Student: The target is the ribonuclease VapC: MGLVVIDTNVVLDLFVFDDPAVAPLRAALVESRVAWIATEAMREELRRVLDYPHLARRLGATGADVVLADFDRHTRRVEPADKAPFTCRDPDDQRFIDLAVAHGAALLSKDAQVLALARRLVRVGVRVTRSWAPPTEEVGT

The starting design is a 66-residue minibinder: MPTLKDFEKDPDKLYKALEAFIKKNYGLDIFKLTRSQQEEYADKFFEAEYPKDAKKLKSIYTKYIR

A model of the two together, with the target as the first chain:
């Protein structure tokens, strides 16, 4: 079972926008084919983002609580990682990179600054993509 | 008529203006659009109503929607 770290912008696609592109990721999480790891700081970032007025209006009175409950149900909570030797130009994304590197996890993000590091991250076993797809070459347990 | 300064001070006002533009010109509900669709209509809105400030407004919009 592979590990995945999911950037807040993809979490929003998964639980707020219901974007068709995340359907393979949703299926893999539900079927326990990947394990989603996250820190408390990542949950707190999601909570803050859900308070943005445009998202609050989209979600309605109880929608943010539902999103956070979905996050809690699907994530394995882990401790924050030490800073990786790669620095993202967007400091808000550094914690996702750090965690992915520490665990050798796949990193899902749509942020251009994170994607710009993709070639370097692959060299340390971290695949960065905009959307999840099952690994075709991996021999797992 | 909102200005660039109004949108810099309150990015949510920019989002509401986009919502009104989409509804008026296309009859669509912004809350039923994907983020990619919203971005496409945002570009149309900036070029149509704020052509001189389109790049700055795109930056404000992108940062606000994260």
């Amino acid at each position: 079972m592979g590990l995945v770290v999911i950037d807040t912008n993809v979490v929003l696609d998964l639980f707020v926008f219901d974007d068709p592109a995340v359907a393979p990721l949703r299926a893999a999480l539900v079927e326990s084919r990947v394990a989603w790891i996250a820190t408390e700081a990542m949950r707190e970032e999601l909570r803050r983002v859900l308070d943005y007025p445009h998202l609050a209006r989209r979600l309605g009175a109880t929608g943010a609580d539902v999103v956070l409950a979905d996050f809690d149900r699907h994530t394995r909570r882990v401790e924050p990682a030490d800073k990786a030797p790669f620095t993202c130009r967007d400091p808000d994304d550094q914690r996702f990179i750090d965690l992915a590197v520490a665990h050798g996890a796949a990193l899902l993000s749509k942020d251009a600054q994170v994607l710009a590091l993709a070639r370097r991250l692959v060299r340390v076993g971290v695949r960065v993509t905009r959307s999840w797809a099952p690994p075709t070459e991996e021999v797992g347990t | 008529m909102p200005t660039l300064k109004d949108f810099e001070k309150d990015p949510d006002k920019l989002y509401k203006a986009l919502e009104a533009f989409i509804k008026k010109n296309y009859g669509l509900d912004i809350f039923k659009l994907t983020r990619s669709q919203q971005e496409e209509y945002a570009d149309k809105f900036f070029e149509a109503e704020y052509p001189k400030d389109a790049k700055k407004l795109k930056s404000i919009y992108t940062k606000y929607i994260r």

How does it sit on the target?

Tutor: Every structure and binding outcome here is computed, and none is measured. The binder gathers around a helical stretch of the target made of P53, H54, R57 and R58. It reaches this patch with D12, Y15 and K16 from helix 2, F31 from a loop, and Y64 and I65 from helix 4. Elsewhere, binder R35 in helix 3 meets target N9, L12, D13 and F17, while the binder's last residue, R66, forms salt bridges with target D7, E45 and D93.

Student: Does the D12G variant still hold onto the target as well as before?

Tutor: No, it is predicted to hold on less well. Binder D12 rests against target P53 and pairs its charge with target R57. With glycine, the binder cannot be placed reliably. Losing the salt bridge may be responsible, though glycine can also weaken a helix. The starting design remains our reference, the best so far, on which each variant is built.

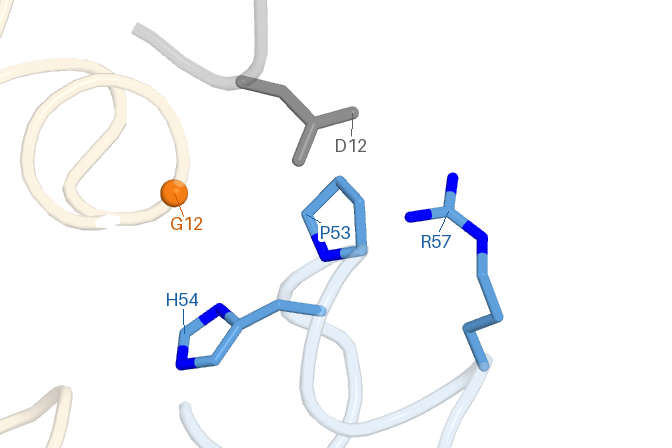
D12G beside target P53, H54 and R57, with the old side chain gray, the new residue orange and the target's residues blue. Dashes in these pictures mark polar contacts in a single prediction; the text follows the consensus of the predictions, so the two can differ.

Student: Tell me whether R35M leaves binding better or worse than the reference.

Tutor: Neither; predicted binding is about equal. The arginine forms a salt bridge with target D13, hydrogen bonds to the backbone of target N9, and touches target L12 and F17. Methionine keeps only the F17 contact, which suggests those polar links bring little net benefit. The replacement is not kept.

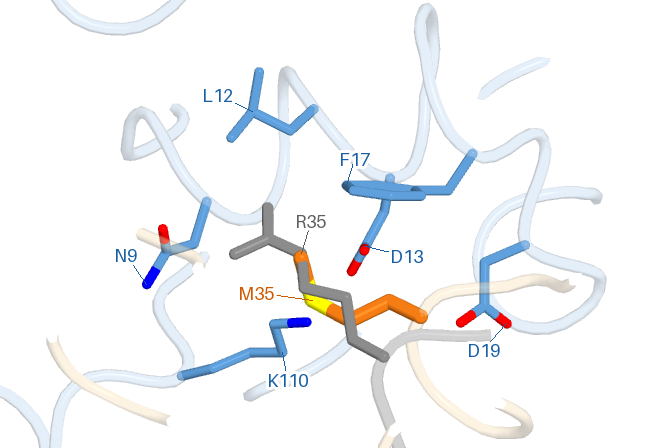
R35M among target N9, L12, D13 and F17.

Student: Could I30V with Y64Q give the binder a tighter hold?

Tutor: Yes, the modelled hold is tighter. Binder loop residue 30 only grazes target R58 either way. At binder position 64, tyrosine lies against target P53 and H54 and bonds to the H54 backbone, whereas glutamine lies against target Y52 and bonds to H54 through its own backbone. Binder E19 gains a salt bridge with target R57, while binder R35 leaves target L12 and comes near target K110. The contacts change more at 64, but the two replacements arrive together, and both enter the reference.

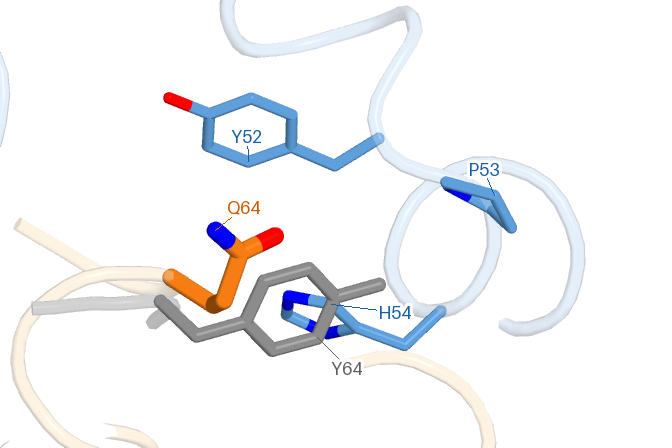
Y64Q beside target Y52, P53 and H54.

Student: How do V30I and F31Y together affect recognition of the target?

Tutor: Predicted recognition is essentially the same. Tyrosine preserves the ring's contacts with target R57 and R58 and adds a hydrogen bond to R57, but binder E19 loses its bridge to that arginine, perhaps an even trade. Isoleucine, like valine, hardly reaches R58. Neither replacement is kept.

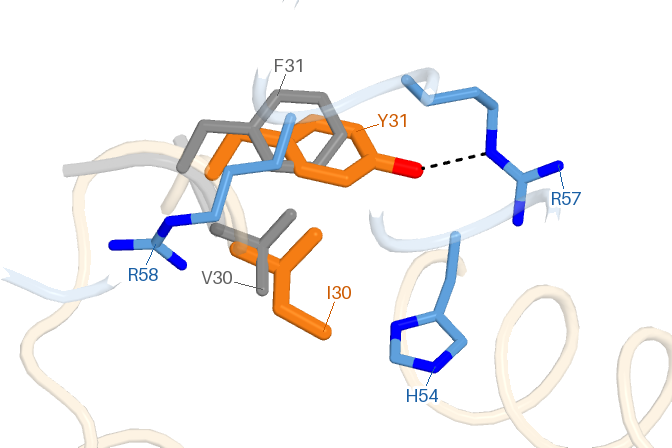
F31Y and V30I near target H54, R57 and R58.

Student: Claim: the Y15L variant binds better than the reference. Agree or disagree?

Tutor: Disagree; it is predicted to bind worse. Binder Y15 leans on target H54, and with leucine no dependable arrangement emerges. A flat aromatic ring probably suits the histidine better than a branched side chain does. Y15 stays.

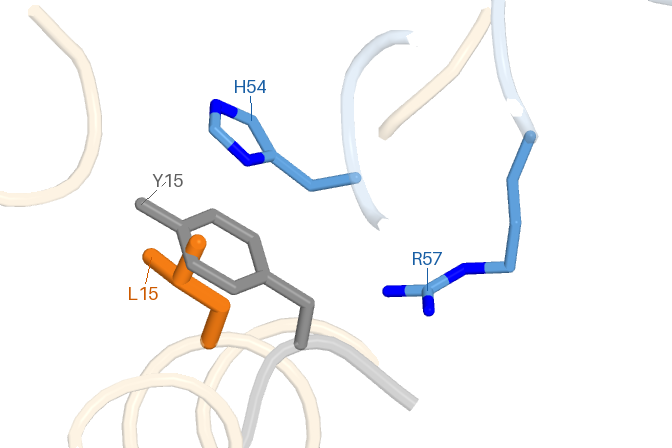
Y15L near target H54 and R57.

Student: On the present reference, does the R35M variant hold on as well as before?

Tutor: Yes, and it is predicted to hold far better. Here the arginine still bonds to target N9 and D13 and touches F17, but it sits near the like charge of target K110. Methionine removes that charge and settles against the target's hydrophobic L12 and F17. Binder V30 gains a backbone hydrogen bond to target R58, binder T34 meets target D19, and binder R66 trades target D7 and E45 for D111.

The same replacement is neutral in the starting design, possibly because there it loses the L12 contact and has no K110 repulsion to relieve. M35 joins the reference.

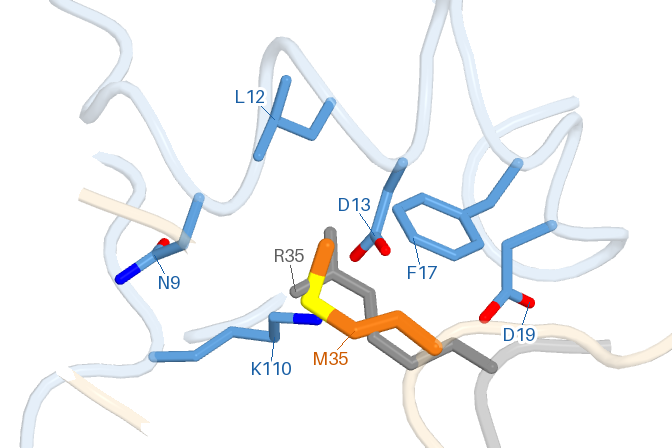
R35M among target L12, D13, F17 and K110.

Student: Could Q64Y tighten the hold?

Tutor: No, the computed hold is far looser. Glutamine fits against target Y52 and makes a backbone hydrogen bond to target H54, while the restored tyrosine merely brushes both. Binder D12 loses a hydrogen bond that it makes to the H54 backbone in the reference, and binder E19 and V30 lose their links to target R57 and R58. The ring seems to unsettle the whole patch, so Q64 stays.

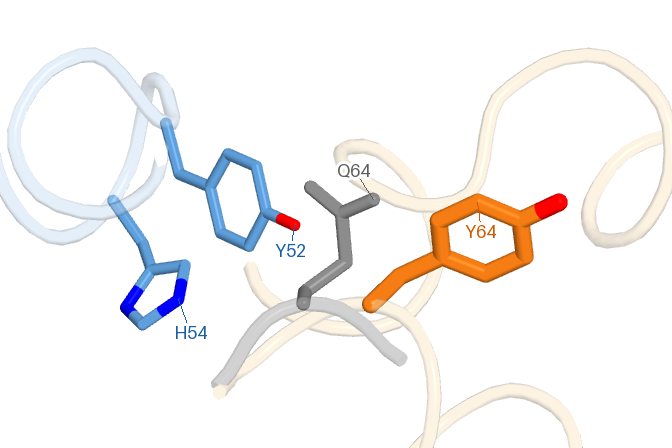
Q64Y beside target Y52 and H54.

Student: Help me understand what D12W with Q64S does to recognition.

Tutor: Predicted recognition suffers greatly. In the reference, binder D12 engages target P53, H54 and R57, and binder Q64 engages target Y52 and H54. The variant has no trustworthy placement. Tryptophan cannot form the salt bridge and serine may be too short to reach Y52, but their effects cannot be separated. Both are dropped.

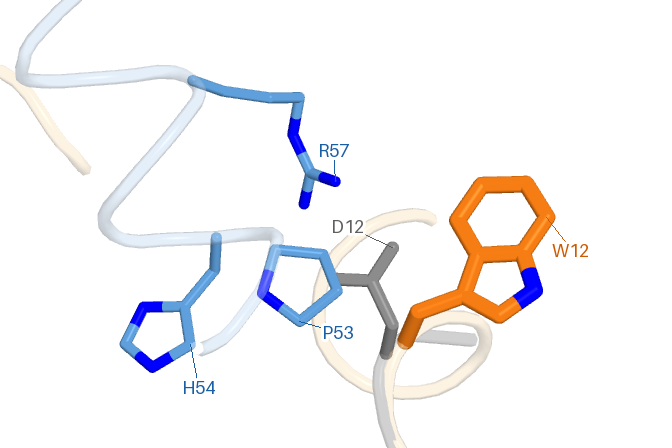
D12W near target P53, H54 and R57, with the variant laid onto the earlier design's pose.

Student: Suppose I claim that D12M with R66L makes a better binder. Do you agree?

Tutor: I disagree; it is expected to bind far worse. The pair removes the charges behind two sets of salt bridges, from binder D12 to target R57 and from binder R66 to target D90, D93 and D111. The new contacts are too uncertain to describe. Hydrophobic side chains presumably suit these charged partners poorly, though either replacement could dominate. The reference stands.

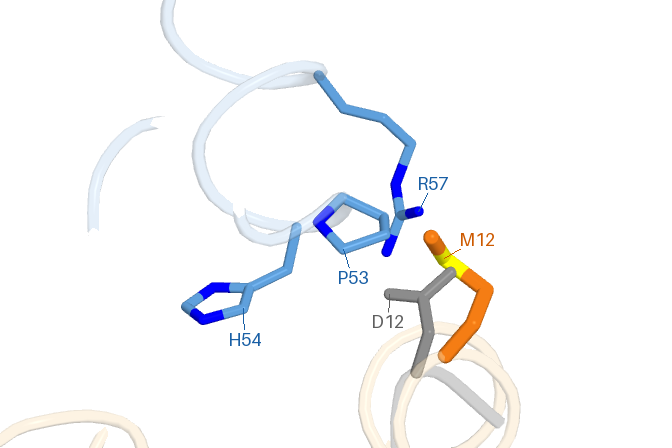
D12M near target P53, H54 and R57, with the variant overlaid on the earlier design's pose.

Student: Does the Q64E variant hold on as well as the reference?

Tutor: No, it holds less well in the prediction. Glutamate keeps the backbone bond to target H54 but loses contact with target Y52. Binder D12 also loses its bond to H54, and binder R66 its bridge to target D93. Since the two side chains are similar in shape, the added charge is the likely trouble. Q64 is retained.

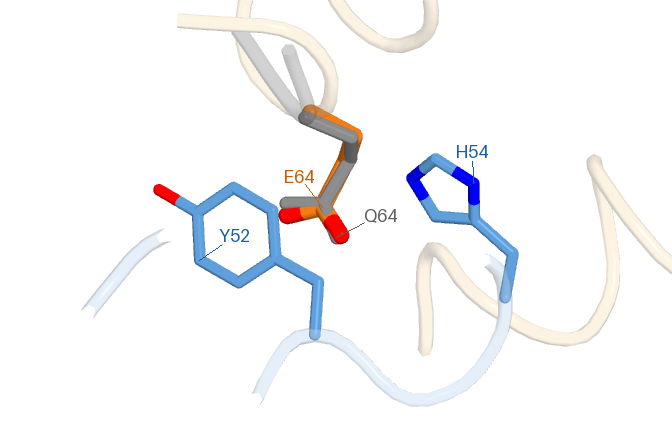
Q64E beside target Y52 and H54.

Student: Is binding better or worse with F31L?

Tutor: Worse, as modelled. Phenylalanine lies across both target R57 and R58. Leucine keeps the R58 contact and backbone hydrogen bond but misses R57. The bridges from binder E19 to R57 and from binder R66 to target D90 also go. An aromatic face probably covers the two arginines better, and F31 stays.

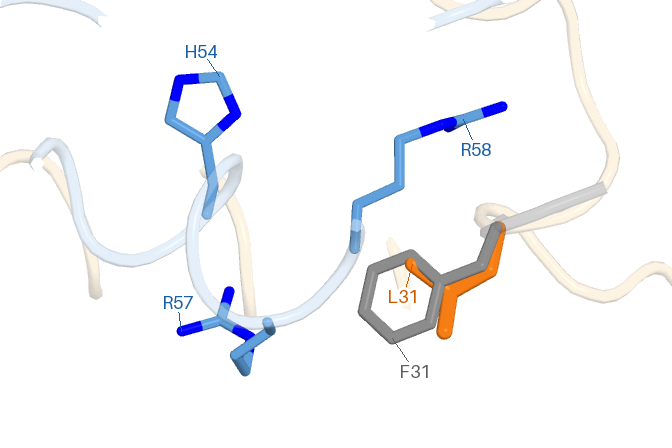
F31L near target H54, R57 and R58.

Student: Might Q64W give a tighter hold?

Tutor: No, a looser one is predicted. Tryptophan touches both target Y52 and H54 but lacks glutamine's backbone bond to H54. Binder D12 loses its own bond to H54, and binder R66 its bridge to target D90. Extra bulk apparently does not repay these polar links, and the reference is unchanged.

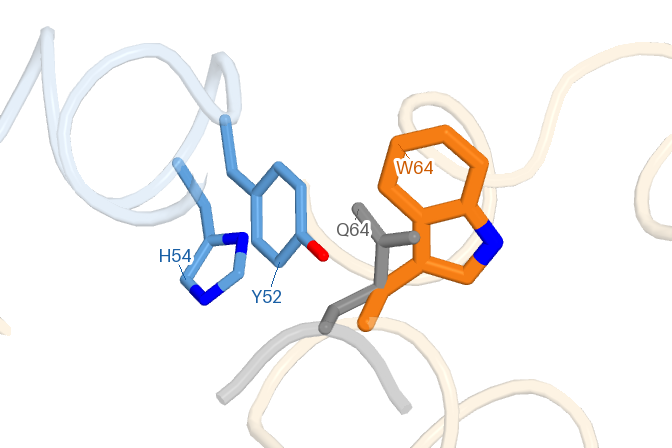
Q64W beside target Y52 and H54.

Student: I wonder how F31D with R66H affects recognition.

Tutor: Computed recognition suffers badly. Aspartate scarcely reaches target R58, where phenylalanine covers both it and R57. Histidine gives up the bridges to target D90, D93 and D111 and meets target D13, F17 and K110 instead. The binder shifts, and its D12, K16 and E19 each lose a contact with target H54 or R57. New contacts, including a bridge from binder E39 to target K110, do not appear to compensate. Neither replacement can be blamed alone, and neither is kept.

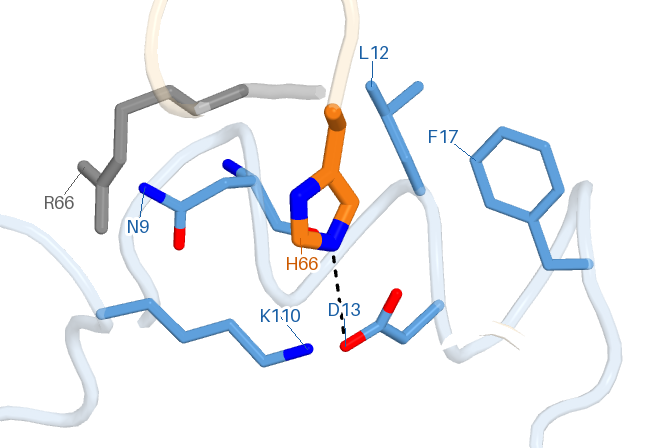
R66H near target D13, F17 and K110, with the old binder laid onto the new pose.

Student: Claim: Y61F improves on the reference. Agree or disagree?

Tutor: Disagree; predicted binding is far worse. Neither residue at this helix 4 position touches the target consistently, yet the hydrogen bonds from binder D12 to target H54 and from binder V30 to target R58 disappear. Direct contacts do not explain this; the hydroxyl may support the binder's own fold. Y61 stays.

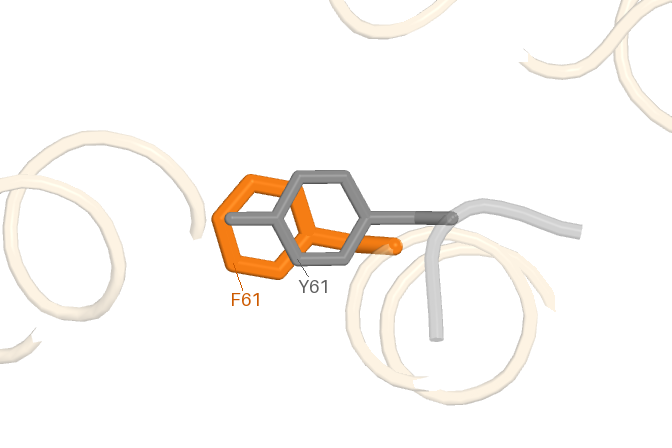
Y61F, with no target residue close enough to be drawn.

Student: Does the S36R variant still hold on as well?

Tutor: Yes, and even better, by prediction. The serine, in binder helix 3, only skims target D19 and K110, and arginine finds no lasting partner, so the contacts leave the gain unexplained. Arginine's greater preference for helices is one possibility. R36 enters the reference.

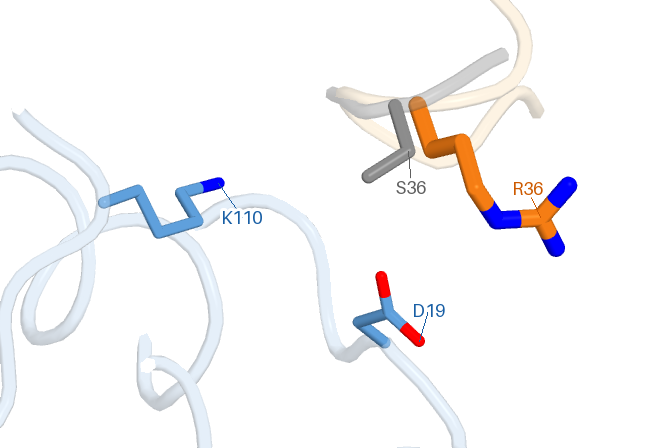
S36R with target D19 and K110.

Student: With R36 in the binder, tell me whether Q64Y binds better or worse.

Tutor: Far worse, according to the prediction. Glutamine still engages target Y52 and H54, whereas the tyrosine variant finds no convincing position on the target. Again the ring seems a poor fit for this arrangement, and Q64 stays.

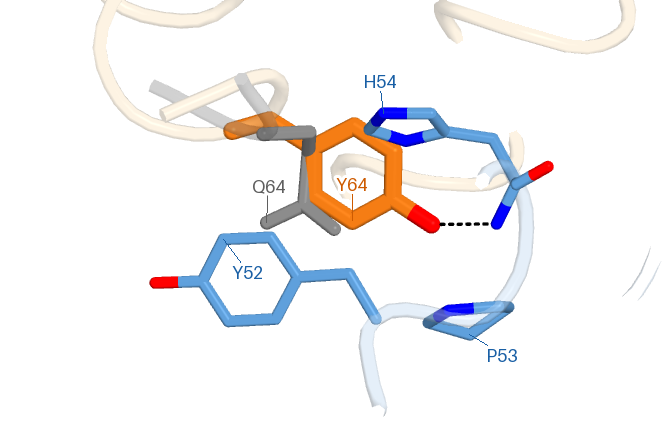
Q64Y beside target Y52, P53 and H54.

Student: Could F31W strengthen the hold?

Tutor: No, the expected hold is far looser. Phenylalanine nestles against target R57 and R58, with its backbone bonded to R58, but with tryptophan the binder's placement is uncertain. The double ring may be too large for this spot. F31 is retained.

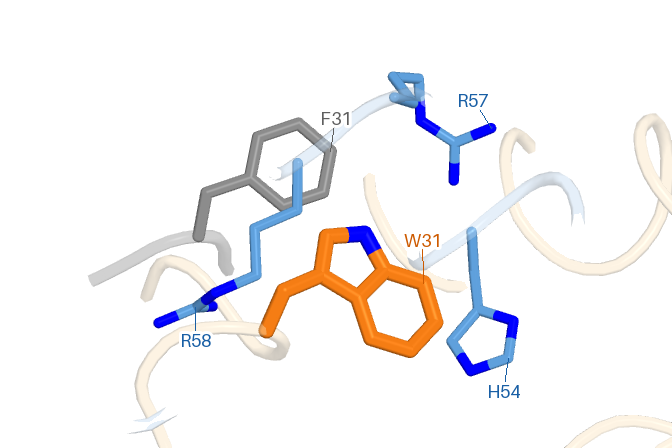
F31W near target H54, R57 and R58.

Student: Which design comes out best overall?

Tutor: The one carrying I30V, R35M, S36R and Y64Q. It is predicted to bind far better than the start, with a confidently modelled interface. Its sequence is: MPTLKDFEKDPDKLYKALEAFIKKNYGLDVFKLTMRQQEEYADKFFEAEYPKDAKKLKSIYTKQIR

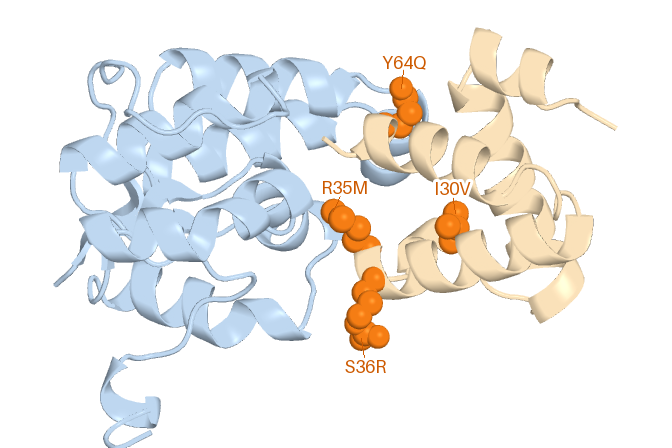
The whole final complex, with the target pale blue, the binder pale orange and the side chains that differ from the start as orange spheres.

Student: So what does this target want from a binder?

Tutor: The predictions favor a close fit around target Y52, P53, H54, R57 and R58. On the binder, that means acidic D12 and E19 facing target R57, aromatic Y15 against target H54, and neutral, polar Q64 beside target Y52. Binder position 31 suits a single aromatic ring across the two arginines: phenylalanine, or tyrosine when paired with V30I. The surrounding loop adds backbone hydrogen bonds to target R58.

Beyond that patch, they favor hydrophobic M35 against target L12 and F17, once the binder has V30 and Q64. The best design also keeps its positive R66 by target D90, D93 and D111, although that residue is never replaced alone. Binder R36 and Y61 are preferred despite making no steady contact with the target.

The choices to avoid in the binder, by these predictions, are glycine at 12, leucine at 15, leucine or tryptophan at 31, phenylalanine at 61, and a large ring or negative charge at 64, along with paired replacements that strip the charge from 12 or 66.